# Nanobody substitutions against a Parvarchaeum MIP18 family-like protein

Target, a MIP18 family-like domain-containing protein from Parvarchaeum (possibly one domain of it): MEIKVKEEDVIKGLKQCYDPEIPANIYDLGLVYKIEINGTEVNIVMTLTSPFCPVTDYLVEDIRGKVMDFSGATKVNIDITFDPPWTKDNMTDEARAELGI

Starting nanobody: QVQLQESGGGLVQAGGSLRLSCAASGTISRILAMGWYRQAPGKEREFVAAIDIDGKTNYADSVKGRFTISRDNAKNTVYLQMNSLKPEDTAVYYCAVYTYDRRRGRFPVYWGQGTQVTVSS

Predicted complex (target, then binder):
Amino acid sequence: MEIKVKEEDVIKGLKQCYDPEIPANIYDLGLVYKIEINGTEVNIVMTLTSPFCPVTDYLVEDIRGKVMDFSGATKVNIDITFDPPWTKDNMTDEARAELGI
Amino acid sequence: QVQLQESGGGLVQAGGSLRLSCAASGTISRILAMGWYRQAPGKEREFVAAIDIDGKTNYADSVKGRFTISRDNAKNTVYLQMNSLKPEDTAVYYCAVYTYDRRRGRFPVYWGQGTQVTVSS
């Protein structure tokens, strides 16, 4: 049986990853710009709350692991961009509720 | 779990120097990076400098060549040497310590209380 990667399972994995400064998951913060699935390969375009985060490599590896675990993807490519830059307006209502704002 | 003690701020004339330090204590099993941010009145907090566990440094463009970040791994202490200070460097400077929480699989950051740096013209 061939394992098919589903976007909803990729999103579940992303929701397990948290920003270092803002206590909300990266998906509900609006950091994920694009999810592209090609068979068992996942390509993610995303941003960070700050371009100067010194733990970016650790965060990227955490995201890769969580997405693979939840979706069954065999390869996850993550492209970090700051164009457009992230703003607090990108947050979902779920993130605002979790932060109490 | 992590407690931060900043020191070294004060009043200095333009062109002068200050050295900030920040000592981390408490339950600090894994520090990934340490750094400094600053916030001037009426402005958002901005990045100044960071140094990771491998000694790799990063600086905001506005401070490159004037500020030097360093760390003493034995003391879990980060330093910011600030030379050629300008009035626009006036701000509260905050220490930031990036950690790994293995139990939760998260990367929390801890902040110091801040130390005032005032550069008079």

The target site comprised two loop segments, Tyr18 to Glu21 and Phe52 to Val55, and the helical residues Tyr58, Leu59 and Asp62. The nanobody initially met it with all three CDR loops and some framework residues.

Numbering ran sequentially along each chain, without an antibody scheme. Every structure and binding outcome was computed, and nothing was measured.

## Leu32→Trp, Gly105→Ser, Arg106→Leu, Phe107→Leu

Together, Leu32→Trp, Gly105→Ser, Arg106→Leu and Phe107→Leu were predicted to hurt binding severely. Leu32 had rested against target Val55 and Tyr58, Arg106 against target Tyr18, and Phe107 across target Pro20 and the helix. The variant could not be placed reliably, so its contacts offered no explanation. The starting design remained the incumbent.

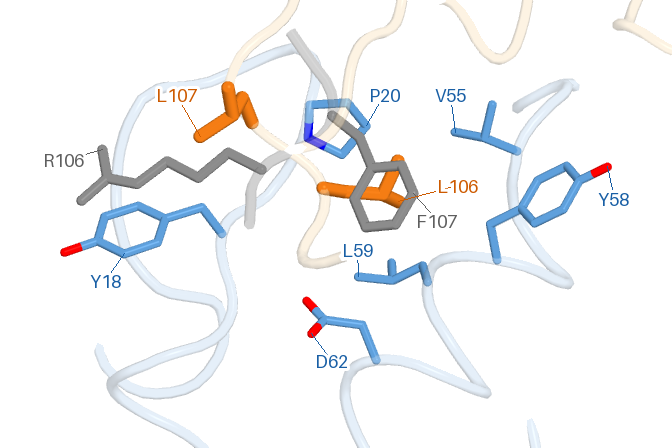
Phe107→Leu and Arg106→Leu near target Tyr18, Pro20 and Tyr58, with old side chains gray, new ones orange and target residues blue. The close-ups each come from a single predicted structure, whose polar contacts are dashed; the text counts only contacts that most of the models share.

## Arg30→Gln, Leu32→Ile, Ala50→Val, Arg106→Met

The Arg30→Gln, Leu32→Ile, Ala50→Val and Arg106→Met variant lost much of its predicted affinity and was dropped. Ile32, Val50 and Met106 kept their predecessors' partners, and Gln30 newly grazed target Tyr58. The contacts did not explain the loss, although β-branched side chains at 32 and 50 may have fitted less well.

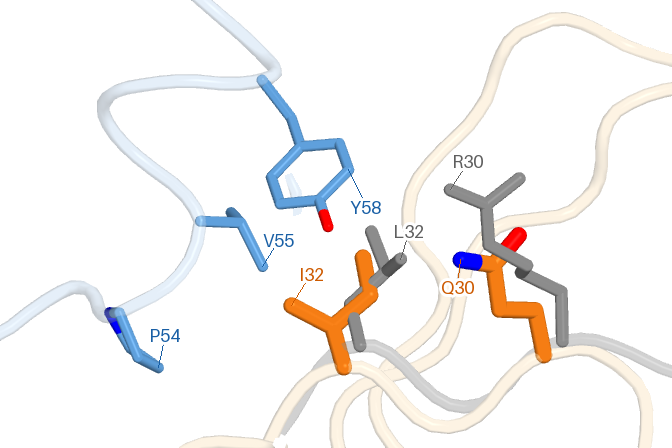
Leu32→Ile and Arg30→Gln beside target Pro54, Val55 and Tyr58.

## Thr57→Ile, Arg102→Tyr, Gly105→Asp, Phe107→Pro

With Thr57→Ile, Arg102→Tyr, Gly105→Asp and Phe107→Pro installed, the nanobody was modelled as a far inferior binder and set aside. No dependable complex emerged. Proline probably could not cover the hydrophobic patch under Phe107, and Asp105 may have been repelled by nearby target Asp62.

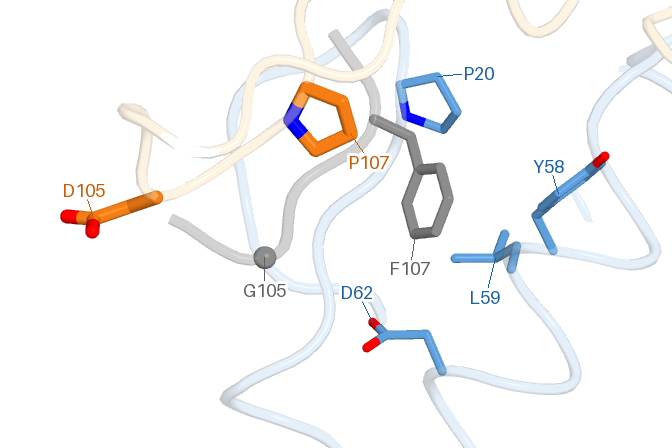
Phe107→Pro and Gly105→Asp, laid onto the earlier pose, with target Pro20, Tyr58, Leu59 and Asp62.

## Ala50→Ser, Ile53→Val, Tyr98→Arg, Phe107→Gly

Relative to the incumbent, Ala50→Ser, Ile53→Val, Tyr98→Arg and Phe107→Gly strongly disfavored predicted complex formation and were discarded. Tyr98 had hydrogen-bonded to target Glu21 and lain against target Pro54 and Val55. The new binding mode was unresolved, but losing two aromatic rings plausibly removed much of the hydrophobic contact.

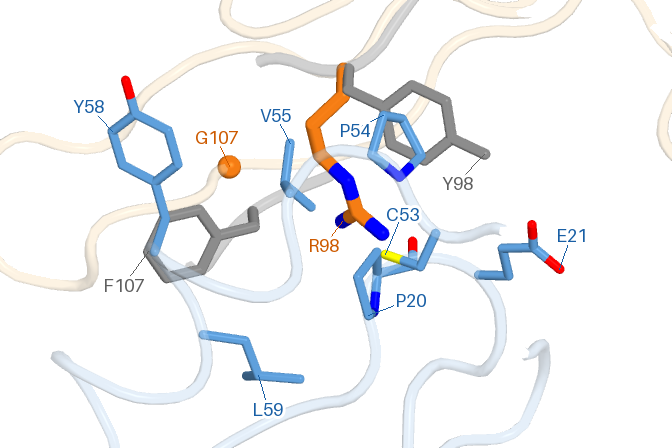
Tyr98→Arg and Phe107→Gly, superposed on the earlier pose, with target Pro20, Glu21, Pro54 and Tyr58.

## Leu32→Tyr, Ala50→Leu

Leu32→Tyr with Ala50→Leu sharply weakened computed binding, leaving the incumbent in place. Ala50 had sat directly against target Pro54, and Leu32 against target Val55 and Tyr58. The larger replacements may have crowded this surface, though the variant's placement was too uncertain to tell.

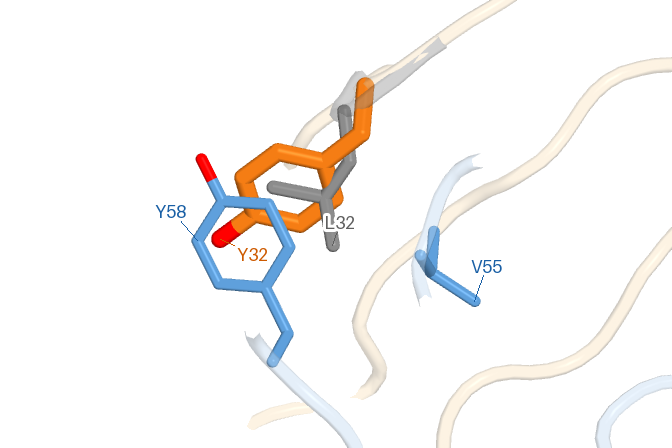
Leu32→Tyr beside target Val55 and Tyr58.

## Asp52→Asn, Pro108→Lys

The Asp52→Asn and Pro108→Lys variant gained predicted affinity and became the incumbent. Asp52 had lacked a steady partner, whereas Asn52 brushed target Pro54 and Tyr58. Position 108 still only skimmed target Pro20.

Elsewhere, binder Asp54 and Tyr100 gained hydrogen bonds to target Tyr58 and Asp62, respectively, and Tyr98 settled against target Glu21. The benefit may therefore have been indirect, from removing a charge near a nonpolar surface or freeing the CDR3 backbone.

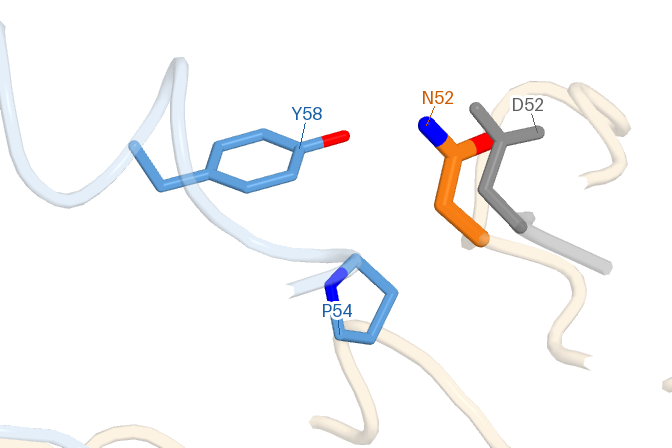
Asp52→Asn near target Pro54 and Tyr58.

## Leu32→Val, Arg106→Trp

Carrying Leu32→Val and Arg106→Trp, the nanobody was predicted to be a much poorer binder and was not kept. The shorter Val32 reached target Val55 but no longer Tyr58, while Trp106 stayed on target Tyr18. Binder Tyr98 also lost its packing against target Glu21. Either substitution could have been responsible.

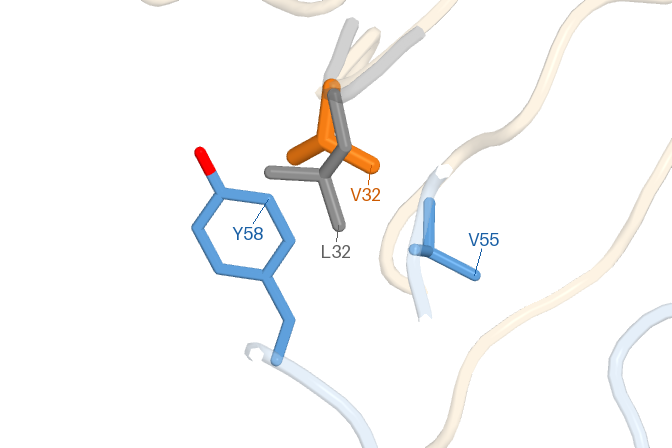
Leu32→Val next to target Val55 and Tyr58.

## Gly105→Asn, Phe107→Ile

Compared with the incumbent, Gly105→Asn and Phe107→Ile favored modelled complex formation, and both were carried forward. Position 105 kept a backbone hydrogen bond to target Lys66. Ile107 retained target Pro20, Tyr58 and Leu59 but left Asp62, perhaps matching the nonpolar patch better than the ring had.

Around target Glu21, binder Arg45 gained a salt bridge and Trp111 gained packing, while Tyr98 lost contact. Binder Tyr37 moved its hydrogen bond from that glutamate to the backbone of target Phe52.

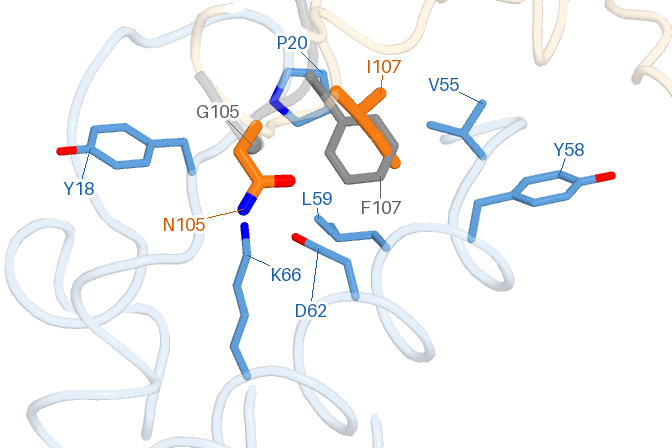
Phe107→Ile and Gly105→Asn with target Pro20, Tyr58, Leu59, Asp62 and Lys66.

## Asn52→Asp, Asn105→Asp, Ile107→Pro, Lys108→Pro

Asn52→Asp, Asn105→Asp, Ile107→Pro and Lys108→Pro hurt predicted binding badly and were rejected. No trustworthy pose was found. The set made the binder more negative against a site bearing acidic residues, and consecutive prolines may have distorted CDR3 where Ile107 had packed.

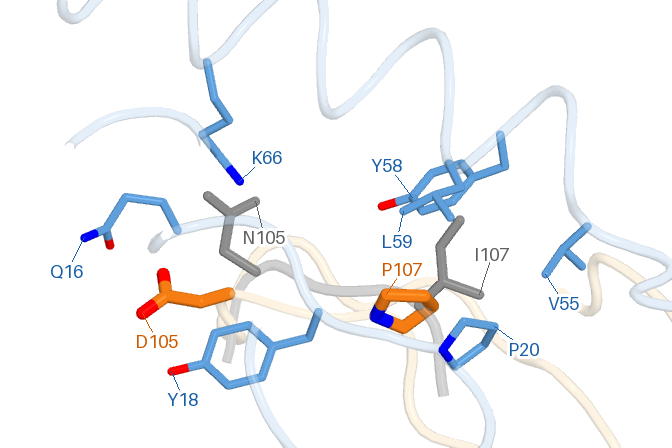
Ile107→Pro and Asn105→Asp with target Pro20, Tyr58, Leu59 and Lys66.

## Ile53→Thr, Tyr98→Phe, Arg106→Ser, Val109→Lys

The Ile53→Thr, Tyr98→Phe, Arg106→Ser and Val109→Lys variant fell far below the incumbent in computed affinity. Phe98 and Ser106 kept the same packing partners. Lys109 formed a salt bridge with target Glu21, but Arg45 lost its own, suggesting an exchange with little net gain. Target Tyr58 lost both the packing of binder Ile53 and the hydrogen bond from binder Asp54, a plausible source of the decline.

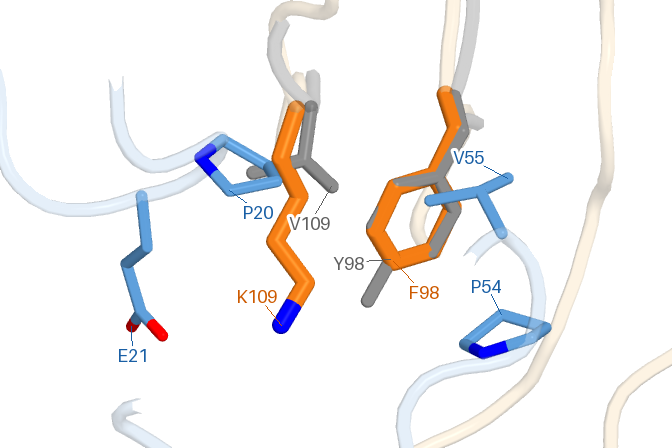
Tyr98→Phe and Val109→Lys with target Pro20, Glu21, Pro54 and Val55.

## Ala50→Gly, Tyr98→Asp

With Ala50→Gly and Tyr98→Asp in place, the nanobody was expected to bind far worse, and the incumbent stood. Both original residues had touched target Pro54, with Tyr98 also covering target Pro20 and Val55. The variant had no convincing pose. Removing a methyl group and putting a carboxylate against nonpolar residues could each have been costly.

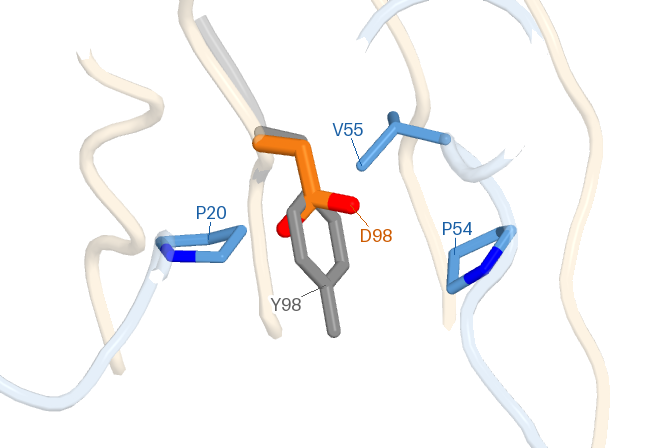
Tyr98→Asp, overlaid on the earlier pose, with target Pro20, Pro54 and Val55.

## Leu32→Met, Ala50→Met, Asn52→Ala, Tyr98→Asp

Against the incumbent, Leu32→Met, Ala50→Met, Asn52→Ala and Tyr98→Asp were predicted to disfavor complex formation heavily and were dropped. The geometry was again uncertain. Asp98 was a recurring suspect, but Met50 might also have been too large for alanine's place against target Pro54.

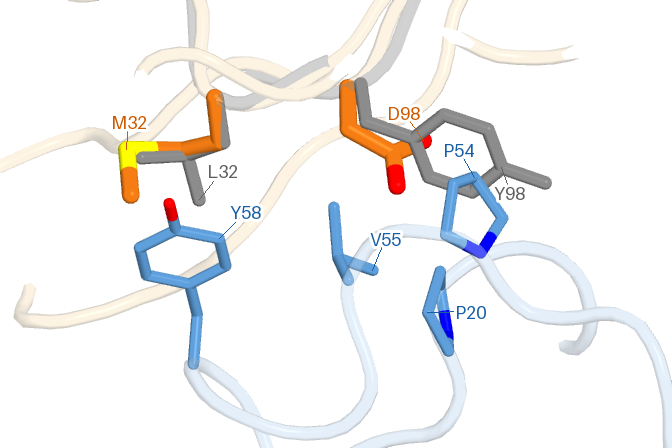
Tyr98→Asp and Leu32→Met, laid onto the earlier pose, with target Pro20, Pro54, Val55 and Tyr58.

## Thr57→Ile, Asn58→Gln, Tyr100→Arg, Arg104→Leu

Thr57→Ile, Asn58→Gln, Tyr100→Arg and Arg104→Leu helped predicted binding, giving a new incumbent. None of the replaced residues had held a steady contact in the preceding one. Arg100 now formed a salt bridge with target Asp62, and Gln58 lightly touched target Cys53 and Pro54, while Ile57 and Leu104 had no regular partners.

Ile107 also reached target Val55, though the hydrogen bonds to target Phe52 and Lys66 disappeared. The new charge pair was a plausible contributor, but no variant isolated it.

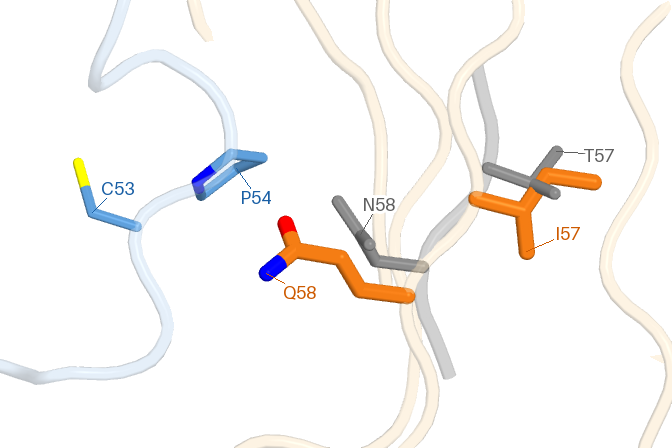
Asn58→Gln and Thr57→Ile near target Cys53 and Pro54.

## Asn52→Met, Asp54→Phe

The Asn52→Met and Asp54→Phe variant suffered a large loss of modelled affinity and was discarded. Asn52 had leaned on target Tyr58, whereas Met52 lay against target Pro54. Phe54 could not reproduce aspartate's hydrogen bond to target Tyr58, and binder Ile53 lost its packing there too. CDR2 appeared to have loosened its hold on that tyrosine.

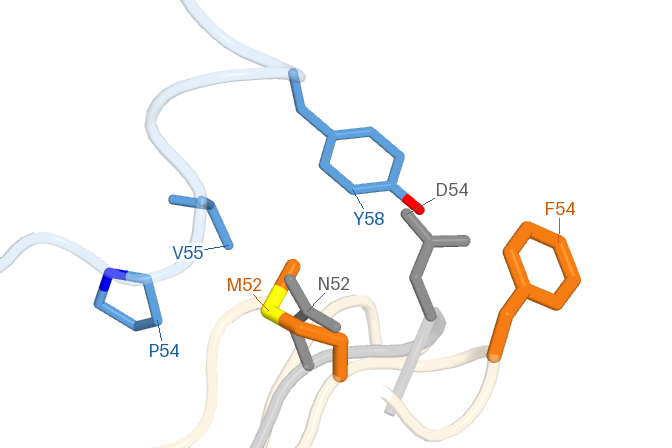
Asn52→Met and Asp54→Phe with target Pro54, Val55 and Tyr58.

## Ile107→Phe, Lys108→Pro

With Ile107→Phe and Lys108→Pro restoring two starting residues, the nanobody was computed to be far inferior to the incumbent. Phe107 touched target Tyr58 and Asp62 but gave up Pro20, Val55 and Leu59. The salt bridge from Arg100 vanished, possibly because the ring crowded target Asp62. Regained contacts from binder Leu32 and Tyr98 did not compensate, and the share due to Pro108 remained unknown.

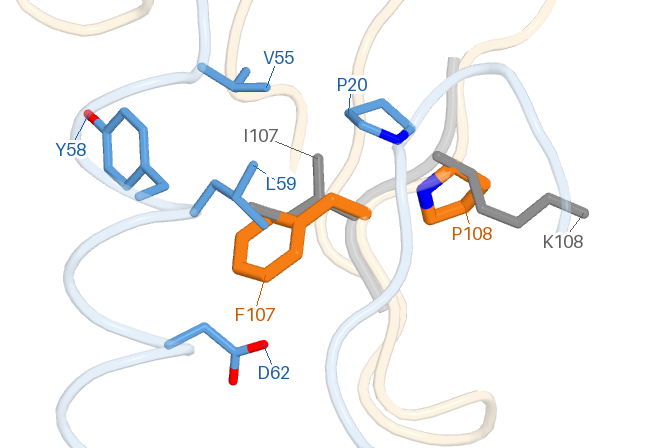
Ile107→Phe and Lys108→Pro with target Pro20, Val55, Tyr58, Leu59 and Asp62.

## Asp54→Asn, Tyr59→Phe, Tyr98→Arg, Val109→Arg

Relative to the incumbent, Asp54→Asn, Tyr59→Phe, Tyr98→Arg and Val109→Arg made predicted complex formation much less favorable and were not adopted. No new contacts could be assigned with confidence. Although target Glu21 lay nearby, Arg98 probably suited the nonpolar surface under Tyr98 poorly, and Asn54 may have weakened the hydrogen bond to target Tyr58.

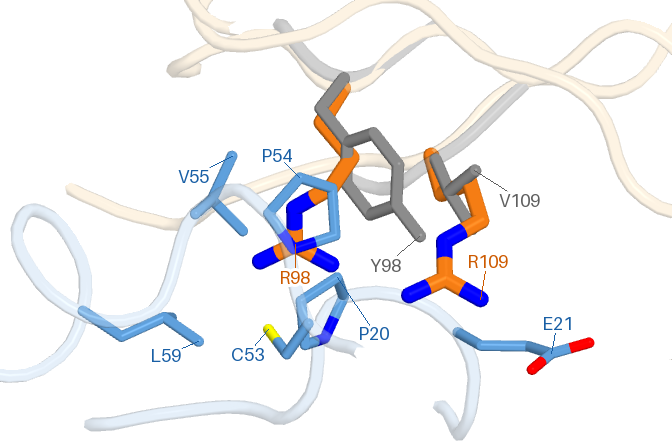
Tyr98→Arg and Val109→Arg, superposed on the earlier pose, with target Pro20, Glu21, Pro54 and Val55.

## The resulting design and the target's preferences

The best design carried Asp52→Asn, Thr57→Ile, Asn58→Gln, Tyr100→Arg, Arg104→Leu, Gly105→Asn, Phe107→Ile and Pro108→Lys. Its predicted binding was far better than that of the start, and its interface was modelled confidently.

Final nanobody: QVQLQESGGGLVQAGGSLRLSCAASGTISRILAMGWYRQAPGKEREFVAAINIDGKIQYADSVKGRFTISRDNAKNTVYLQMNSLKPEDTAVYYCAVYTRDRRLNRIKVYWGQGTQVTVSS

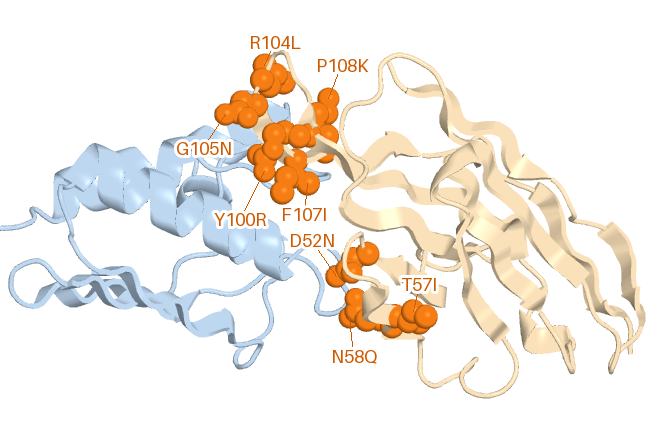
The whole final complex, with the target pale blue, the binder pale orange and side chains that differ from the start as orange spheres.

Because substitutions always came in groups, preferences at single positions were inferences. The predictions favored a closely fitted hydrophobic center: aromatic Tyr98 over target Pro20, Pro54 and Val55, aliphatic Ile107 between target Pro20 and the helix, small Ala33 and Ala50 against target Pro54, and Phe47 on target Phe52. They also favored surrounding target Tyr58 with Leu32, neutral Asn52, nonpolar Ile53 and hydrogen-bonding Asp54.

Around that center, the favored design paired Arg45 with target Glu21, Arg100 with target Asp62 and Arg106 with target Tyr18, and kept Val109's backbone hydrogen bond to target Pro20. The predictions argued against combinations that put a charge at binder position 98, placed proline or glycine at 107, replaced Leu32 or Ala50, or pulled CDR2 away from target Tyr58.